Mutating a nanobody against a DUF4351 domain-containing protein

The starting design is a 119-residue nanobody with no dependable predicted pose on its target, a DUF4351 domain-containing protein from Streptosporangiales. All structures and effects on binding here are computational judgements of a modelled interface, and none is measured.

Target sequence: MASRTYEYKSEFARKYVAEGEARGEARGEARGMAKVILRAMAARGVAVSEEVRERIASCTSIDQLEAWGDRVAFVDSAEELFD

Starting design: EVQLVESGGGLVQPGGSLRLSCAASGRTFSNIGMGWFRQAPGQEREFVALIRGRSGSTDYSDSAKGRFTISRDNAKNTVYLQMNSLKPEDTGVYFCAAAGSGADEGFYWGQGTQVTVSS

Folding the sequences together gives this model.
Amino acid sequence: MASRTYEYKSEFARKYVAEGEARGEARGEARGMAKVILRAMAARGVAVSEEVRERIASCTSIDQLEAWGDRVAFVDSAEELFD
Amino acid sequence: EVQLVESGGGLVQPGGSLRLSCAASGRTFSNIGMGWFRQAPGQEREFVALIRGRSGSTDYSDSAKGRFTISRDNAKNTVYLQMNSLKPEDTGVYFCAAAGSGADEGFYWGQGTQVTVSS
């Protein structure tokens, strides 16, 4: 219960968001966030299955995309985002 | 339930060193990414260092690279941050964090430990 009283927003997560915006991507909220998440995994060489890629790319929940974006740097595999 | 308890903060002169510890309980963290964040008064919480659970690979903020080292001891369920060559800019409350394991979970956070670097 008490362990979720603070929503994490970090220099790391903002760095990835700013990088996406600096690349001139159109600011569709959900689409932009999904692109940044996928690029973050690709930059680290993390394999992303077609199923996981589609799940992230088609997500329309801003809250969910923020949660994934906050965690993407800490995982060893794309599947860990959904654990 | 997961609990993270930081220790090792204190007052230190510029150029000094501190070793922070984060004792975790409620589950084994050997497969869980963990990290350190800090917050100065009036500032947003910022990333310092992380260590990934499976691979053990690490990453650091630009300000921490070359001065700080994150490590973990799975037998003690503890994560450490060795901070060397401390600067006044490193002053703040340091929080241990563990990545959540569910889709709706963010991070688990400790209570924080104060680090003050002052001449």

Numbering runs sequentially along each chain, without an antibody numbering scheme. Mutations are always in the binder, and each step is made on, and compared with, the best design so far.

1. Q: What would you expect R54K/G100V to do to binding strength, if anything? A: Strengthen it, by prediction, and both mutations are kept. The binder now has a defined pose. K54, in CDR2, rests against target D76 and hydrogen-bonds to it through its backbone, while V100, in CDR3, grazes target R71. Lysine suits this acidic target loop, but so might arginine, and neither mutation can take sole credit.

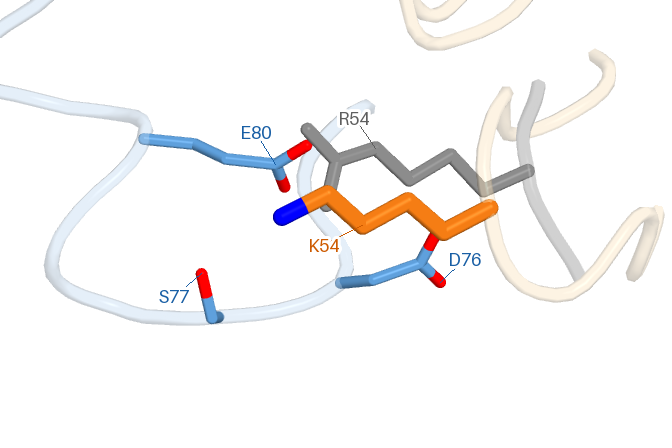
R54K near target D76, S77 and E80, with the old side chain gray, the new one orange and target residues blue. Dashes in these pictures mark polar contacts in a single prediction; the text follows the consensus of the predictions, so the two can differ.

2. Q: Would S101G/G102R/F107L, all in CDR3, be a step backward? A: No, a predicted step forward, and all three are kept. Position 101 gives up a hydrogen bond to the backbone of target D83, but the backbones of G101 and R102 now bond to target R71. L107 keeps phenylalanine's packing against target D70 and F74 and adds R71, while binder A103 meets target F82. The loop seems to settle around R71.

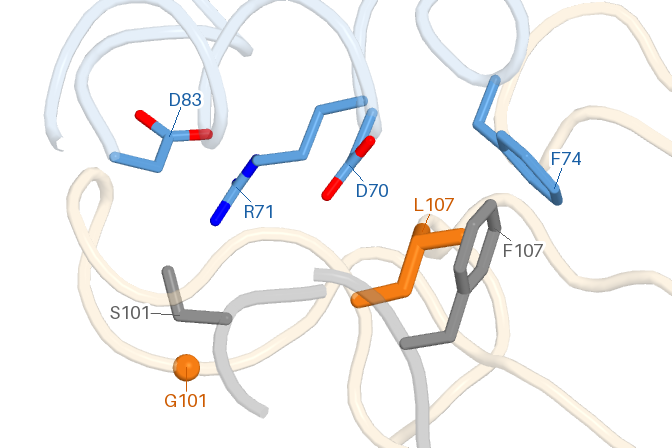
F107L and S101G with target D70, R71, F74 and D83.

3. Q: What does G35Y/G106L do to affinity for the target? A: It lowers predicted affinity sharply, and no reliable pose remains. G35, in CDR1, only brushed target F74, and G106, in CDR3, brushed target A67, D70 and R71. Light contact at a glycine need not mean there is room for a large side chain.

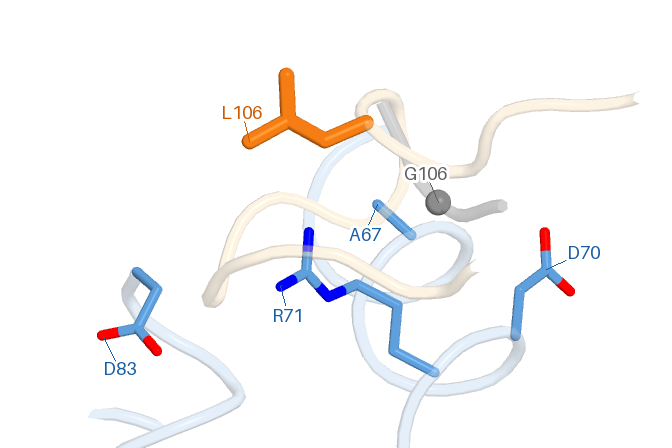
G106L, overlaid on the earlier pose, with target A67, D70, R71 and D83.

4. Q: How does R52L/G101Q/G106A affect complex formation? A: It is predicted to be strongly disfavoured, with no settled pose. R52, in CDR2, lay against target R44, F74 and D76 and hydrogen-bonded to the backbone of target A73. Leucine removes the like-charge pairing with R44 but cannot make that bond. Two CDR3 glycines beside target R71 also go, so the cause is uncertain.

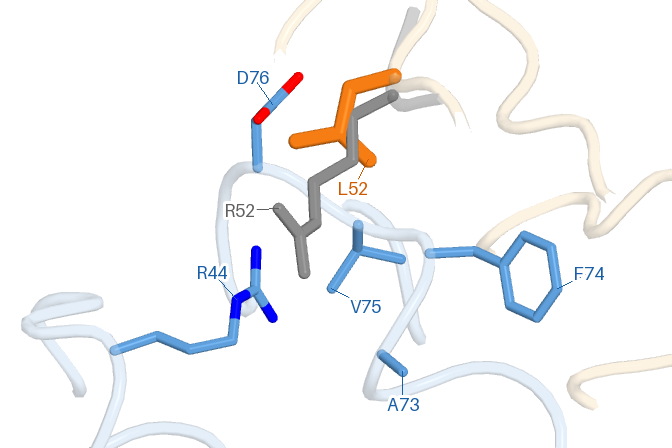
R52L, overlaid on the earlier pose, with target R44, A73, F74 and D76.

5. Q: What would you expect from N31I/K54T? A: Probably no real change in predicted binding, and neither mutation is kept. T54 holds lysine's contacts with target D76 and replaces its salt bridge to target E80 with a hydrogen bond. In CDR1, I31 loses a faint contact with E80, while binder I32 gains packing there. A positive charge at 54 appears dispensable.

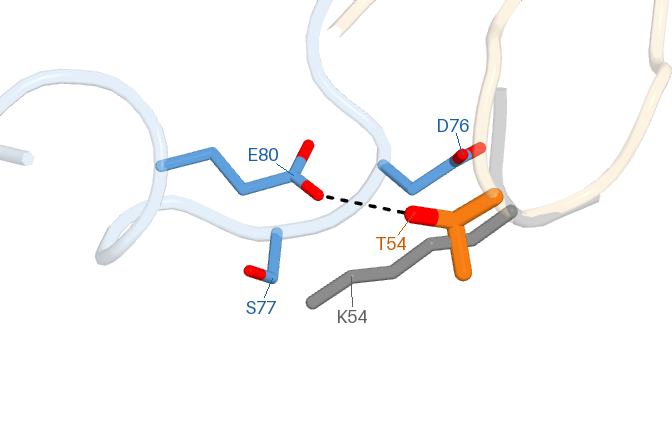
K54T with target D76, S77 and E80.

6. Q: Would A103R/L107V set the binder back? A: Yes, predicted binding worsens. R103 leaves target F82 for target Q64, and the shorter V107 keeps target D70 but loses R71 and F74. The pose shifts, breaking the salt bridge from binder K54 to target E80 and the bond from binder R102 to target R71. Losing both aromatic contacts may loosen CDR3.

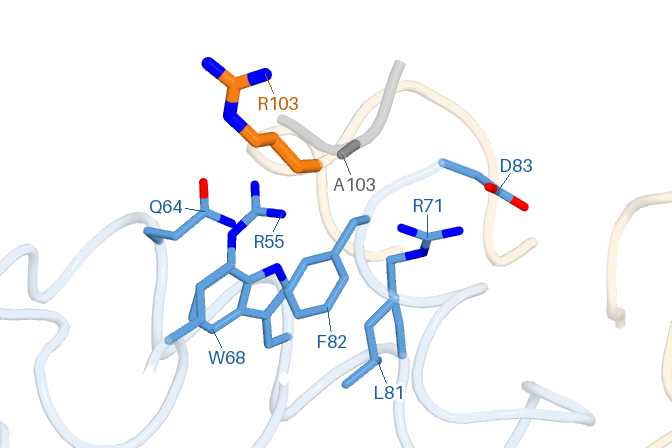
A103R with target Q64, W68, R71, F82 and D83.

7. Q: What does G35I/D104E/L107Y do to affinity? A: Predicted affinity falls steeply, and the pose becomes uncertain. D104, in CDR3, only skimmed target Q64 and A67, whereas L107 sat against target D70, R71 and F74. All three side chains grow, so crowding is plausible, including at 35 beside F74.

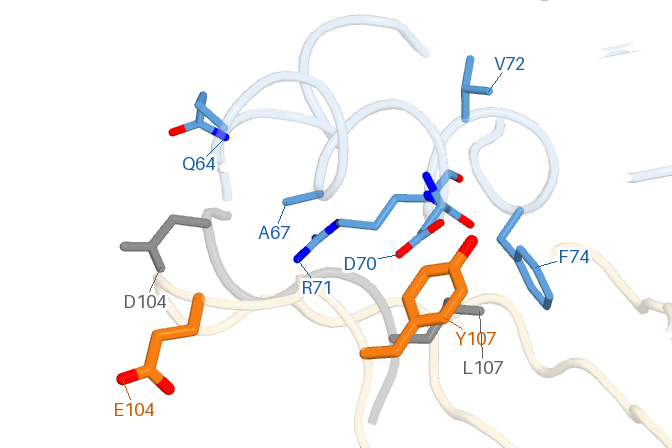
L107Y and D104E, overlaid on the earlier pose, with target Q64, A67, D70, R71 and F74.

8. Q: How does complex formation respond to S57V/L107Y? A: It is predicted to be disfavoured, again without a trustworthy pose. S57, in CDR2, had little contact with target D76, so suspicion falls on Y107, shared with step 7. Phenylalanine was accommodated there earlier, so the hydroxyl may be the difficulty, though this is not isolated.

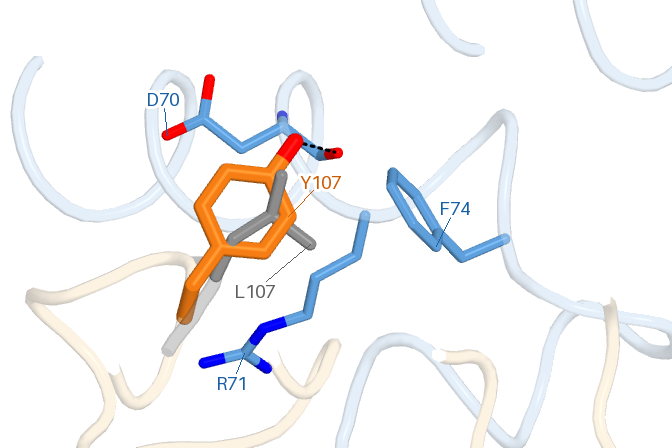
L107Y with target D70, R71 and F74.

9. Q: What would you expect A103L/G106S to do to binding? A: Weaken it greatly, according to the model, which finds no firm pose. A103 lay against target F82, and G106 near target A67, D70 and R71. Leucine offers more hydrophobic surface, but one or both sites may lack room for extra atoms.

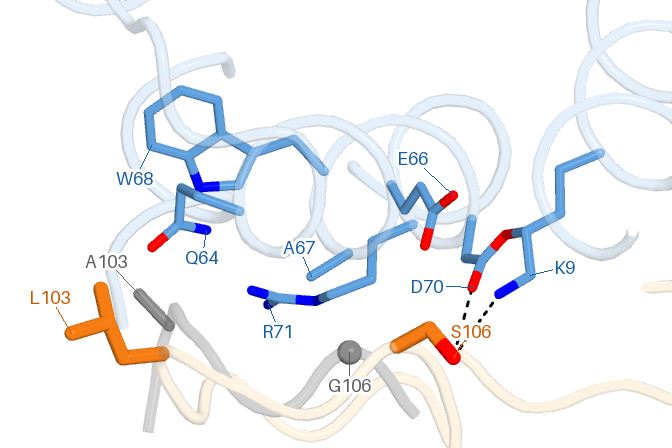
A103L and G106S with target Q64, A67, W68, D70 and R71.

10. Q: Would T28D/D104S be a step backward? A: No, predicted binding improves, and both are kept. Position 28, in CDR1, has no stable target contact before or after. S104 skims target Q64 and A67 as aspartate did, and binder A99 loses its packing on target F74. These contacts do not explain the gain, although removing a negative charge near an acidic surface could help.

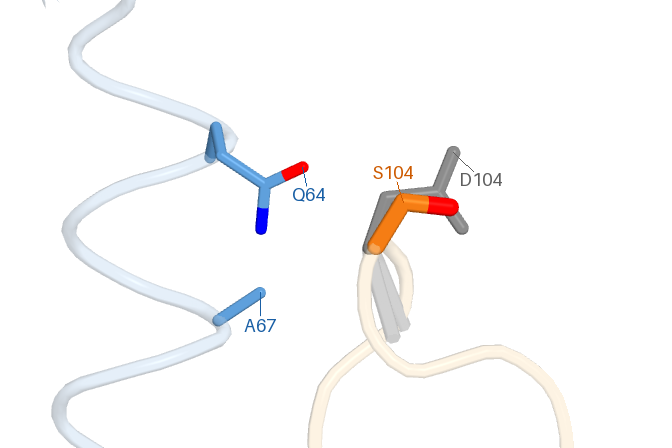
D104S with target Q64 and A67.

11. Q: What does A103K/G106A do to affinity? A: It lowers it, as modelled. A103 packed against target F82 and bonded through its backbone to target D83, whereas K103 only grazes target Q64 and A67. A106 trades glycine's backbone bond to target R71 for packing on target A67 and D70. Binder A99 regains target F74, but the new packing apparently cannot repay these losses.

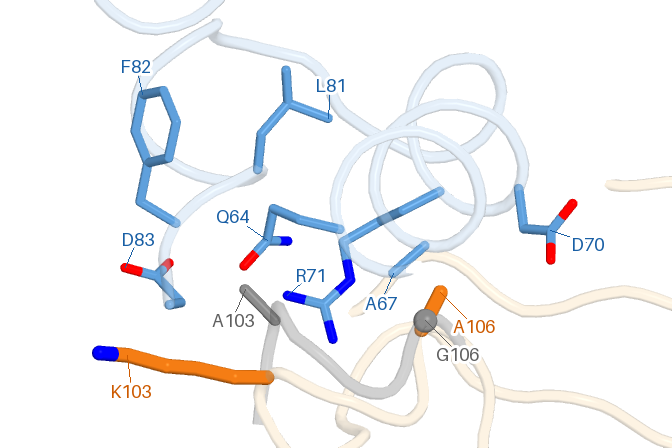
A103K and G106A with target Q64, A67, D70, R71, F82 and D83.

12. Q: How does M34Y/R52Y/A103S affect complex formation? A: It is predicted to be heavily disfavoured, leaving no clear pose. M34, in CDR1, had only slight contact with target F74. Tyrosine at 52 may fail to reproduce arginine's reach to the backbone of target A73, and serine puts a polar group beside target F82. Any of the three could be responsible.

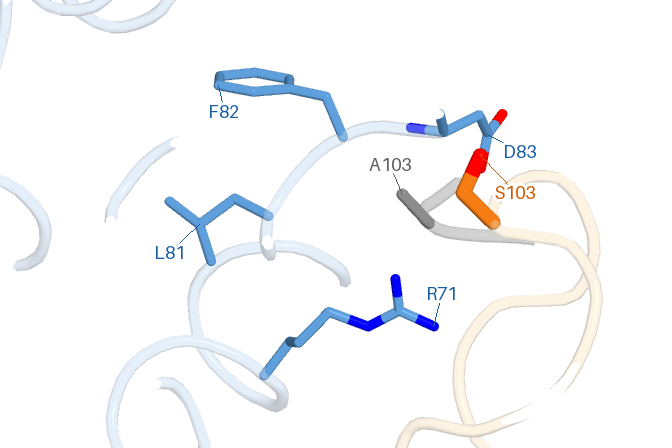
A103S, overlaid on the earlier pose, with target R71, L81, F82 and D83.

13. Q: What would you expect A99W alone to do to binding? A: Weaken it severely, by prediction, and the pose is no longer defined. A99, near the start of CDR3, sat against target R71. Tryptophan can stack with arginine, but its double ring is probably too large for this space.

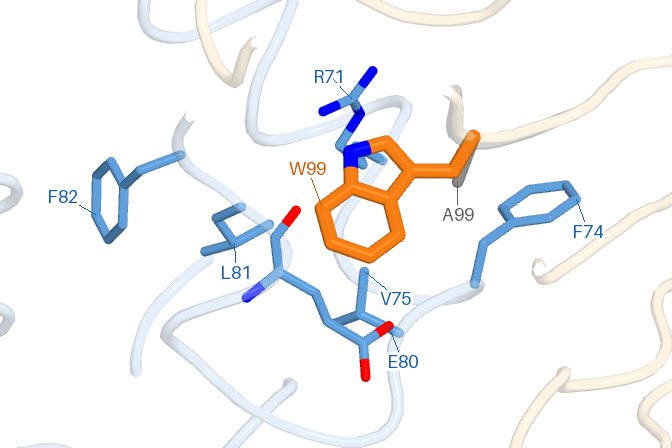
A99W, overlaid on the earlier pose, with target R71, F74, V75 and F82.

14. Q: Would A99V set the binder back? A: No, it is a predicted advance and is kept. V99 retains the packing on target R71 and adds target F74. This gain belongs to a single mutation, whose two extra methyl groups seem to fill a small hydrophobic gap that tryptophan overfills.

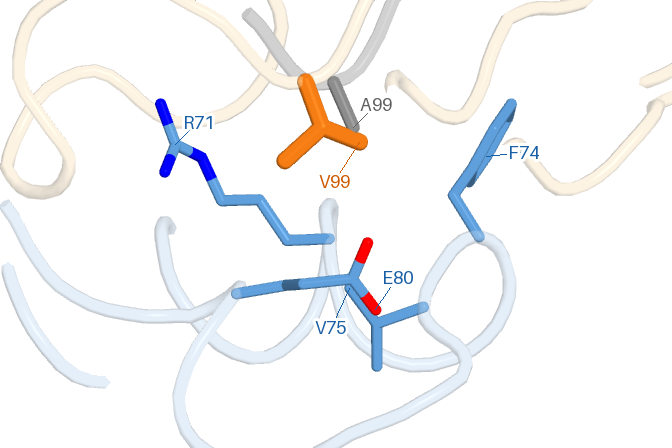
A99V with target R71, F74, V75 and E80.

15. Q: What does N31R/A103P do to affinity? A: It cuts predicted affinity substantially. R31 loses asparagine's faint contact with target E80. P103 keeps a backbone bond to target Q64 and packing on target F82, but now only rests against target D83, plausibly because proline has no backbone NH to donate. The pose shifts, and binder L107 loses target R71.

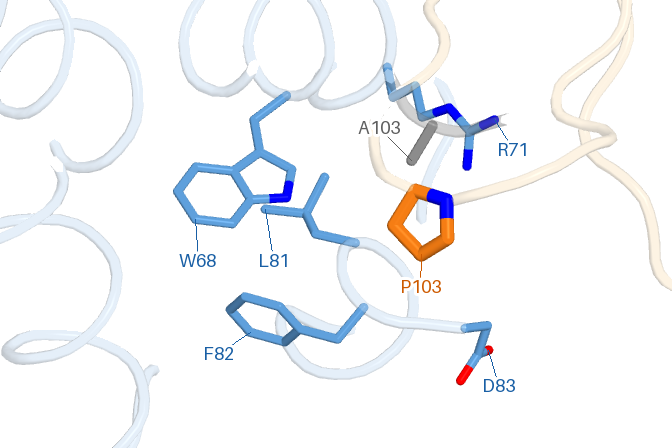
A103P, with the old binder overlaid on the new pose, near target W68, R71, F82 and D83.

16. Q: How does complex formation respond to F29L? A: It is predicted to be essentially unaffected, and the mutation is not kept. Neither side chain at this CDR1 position makes lasting contact with the target, so the hydrophobic swap probably goes unnoticed at the interface.

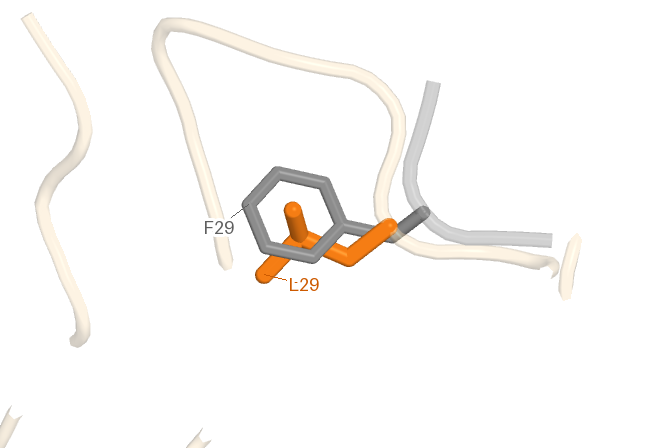
F29L, with no target residue close enough to draw.

17. Q: What would you expect V99I/V100G to do to binding? A: Weaken it markedly, the model suggests. I99 keeps target R71 and F74 and adds target V75, but positions 100 and 101 both lose their backbone bonds to R71. Glycine at 100 may leave the loop too flexible, or isoleucine may push it out of place.

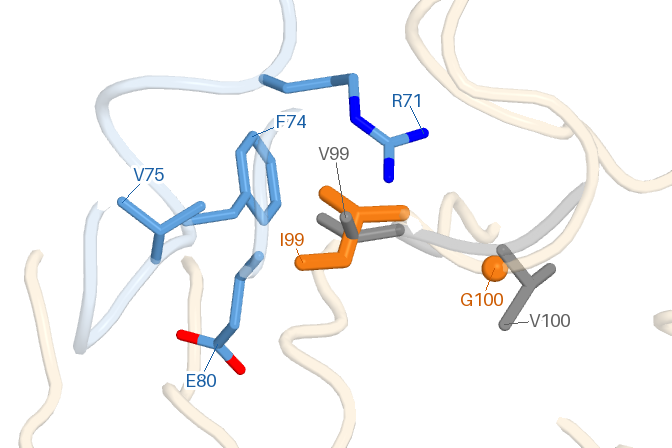
V99I and V100G with target R71, F74, V75 and E80.

18. Q: Would G101D be a step backward? A: Yes, predicted binding becomes much worse. Aspartate might seem a natural partner for target R71, yet D101 scarcely reaches it. Glycine's backbone bond is lost, as is the packing of binder L107 on R71. The loop probably needs glycine's small size or backbone freedom to make this bond.

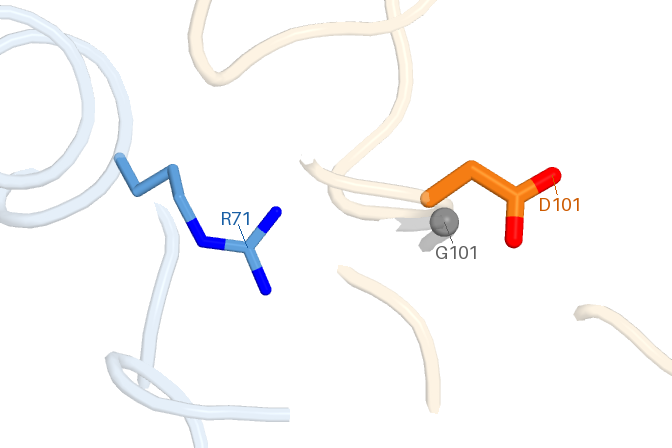
G101D with target R71.

19. Q: What does V100S/G106W do to affinity? A: Predicted affinity drops a long way, with no credible pose. Both original residues bonded to target R71 through their backbones. Tryptophan may crowd the target helix, and serine may hold the loop less firmly than branched valine.

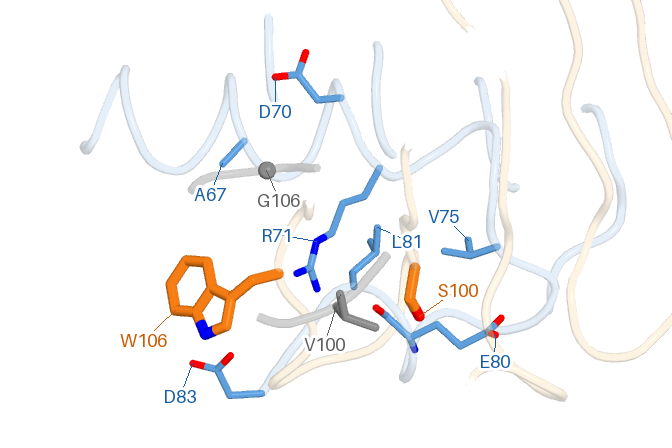
G106W and V100S, overlaid on the earlier pose, with target A67, D70, R71 and E80.

The best design overall comes from step 14 and carries T28D/R54K/A99V/G100V/S101G/G102R/D104S/F107L. It is predicted to bind far better than the starting design, with moderate confidence in its interface.

Final design: EVQLVESGGGLVQPGGSLRLSCAASGRDFSNIGMGWFRQAPGQEREFVALIRGKSGSTDYSDSAKGRFTISRDNAKNTVYLQMNSLKPEDTGVYFCAAVVGRASEGLYWGQGTQVTVSS

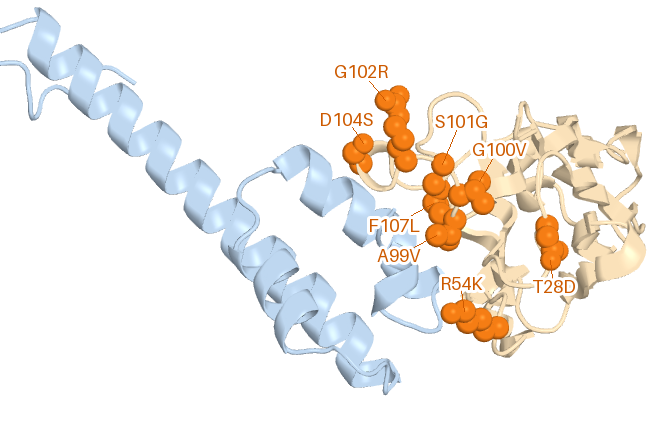
The final complex, with the target pale blue, the binder pale orange and side chains that differ from the start as orange spheres.

The predictions favour a binder that surrounds target R71 with backbone hydrogen bonds, here from V100, G101 and G106, and covers target F74 with hydrophobic side chains. Binder V99 and L107 touch both residues, while framework F37 and CDR2 L50 complete the cover on F74. Valine is the preferred size at 99, and a small A103 lies against target F82 while its backbone bonds to target Q64 and D83.

In CDR2, the predictions favour keeping R52, which bonds to the backbone of target A73 despite the nearby positive charge of target R44. Binder K54 and S55 hydrogen-bond to target D76, and threonine also appears acceptable at 54.

The clearest things to avoid are tryptophan at 99 and aspartate at 101, each tested alone. Replacing G35, R52, V100, A103, G106 or L107 also lowers predicted binding in every variant tried, though always alongside other mutations. Extra bulk or packing is not favoured when it costs the backbone bonds to target R71.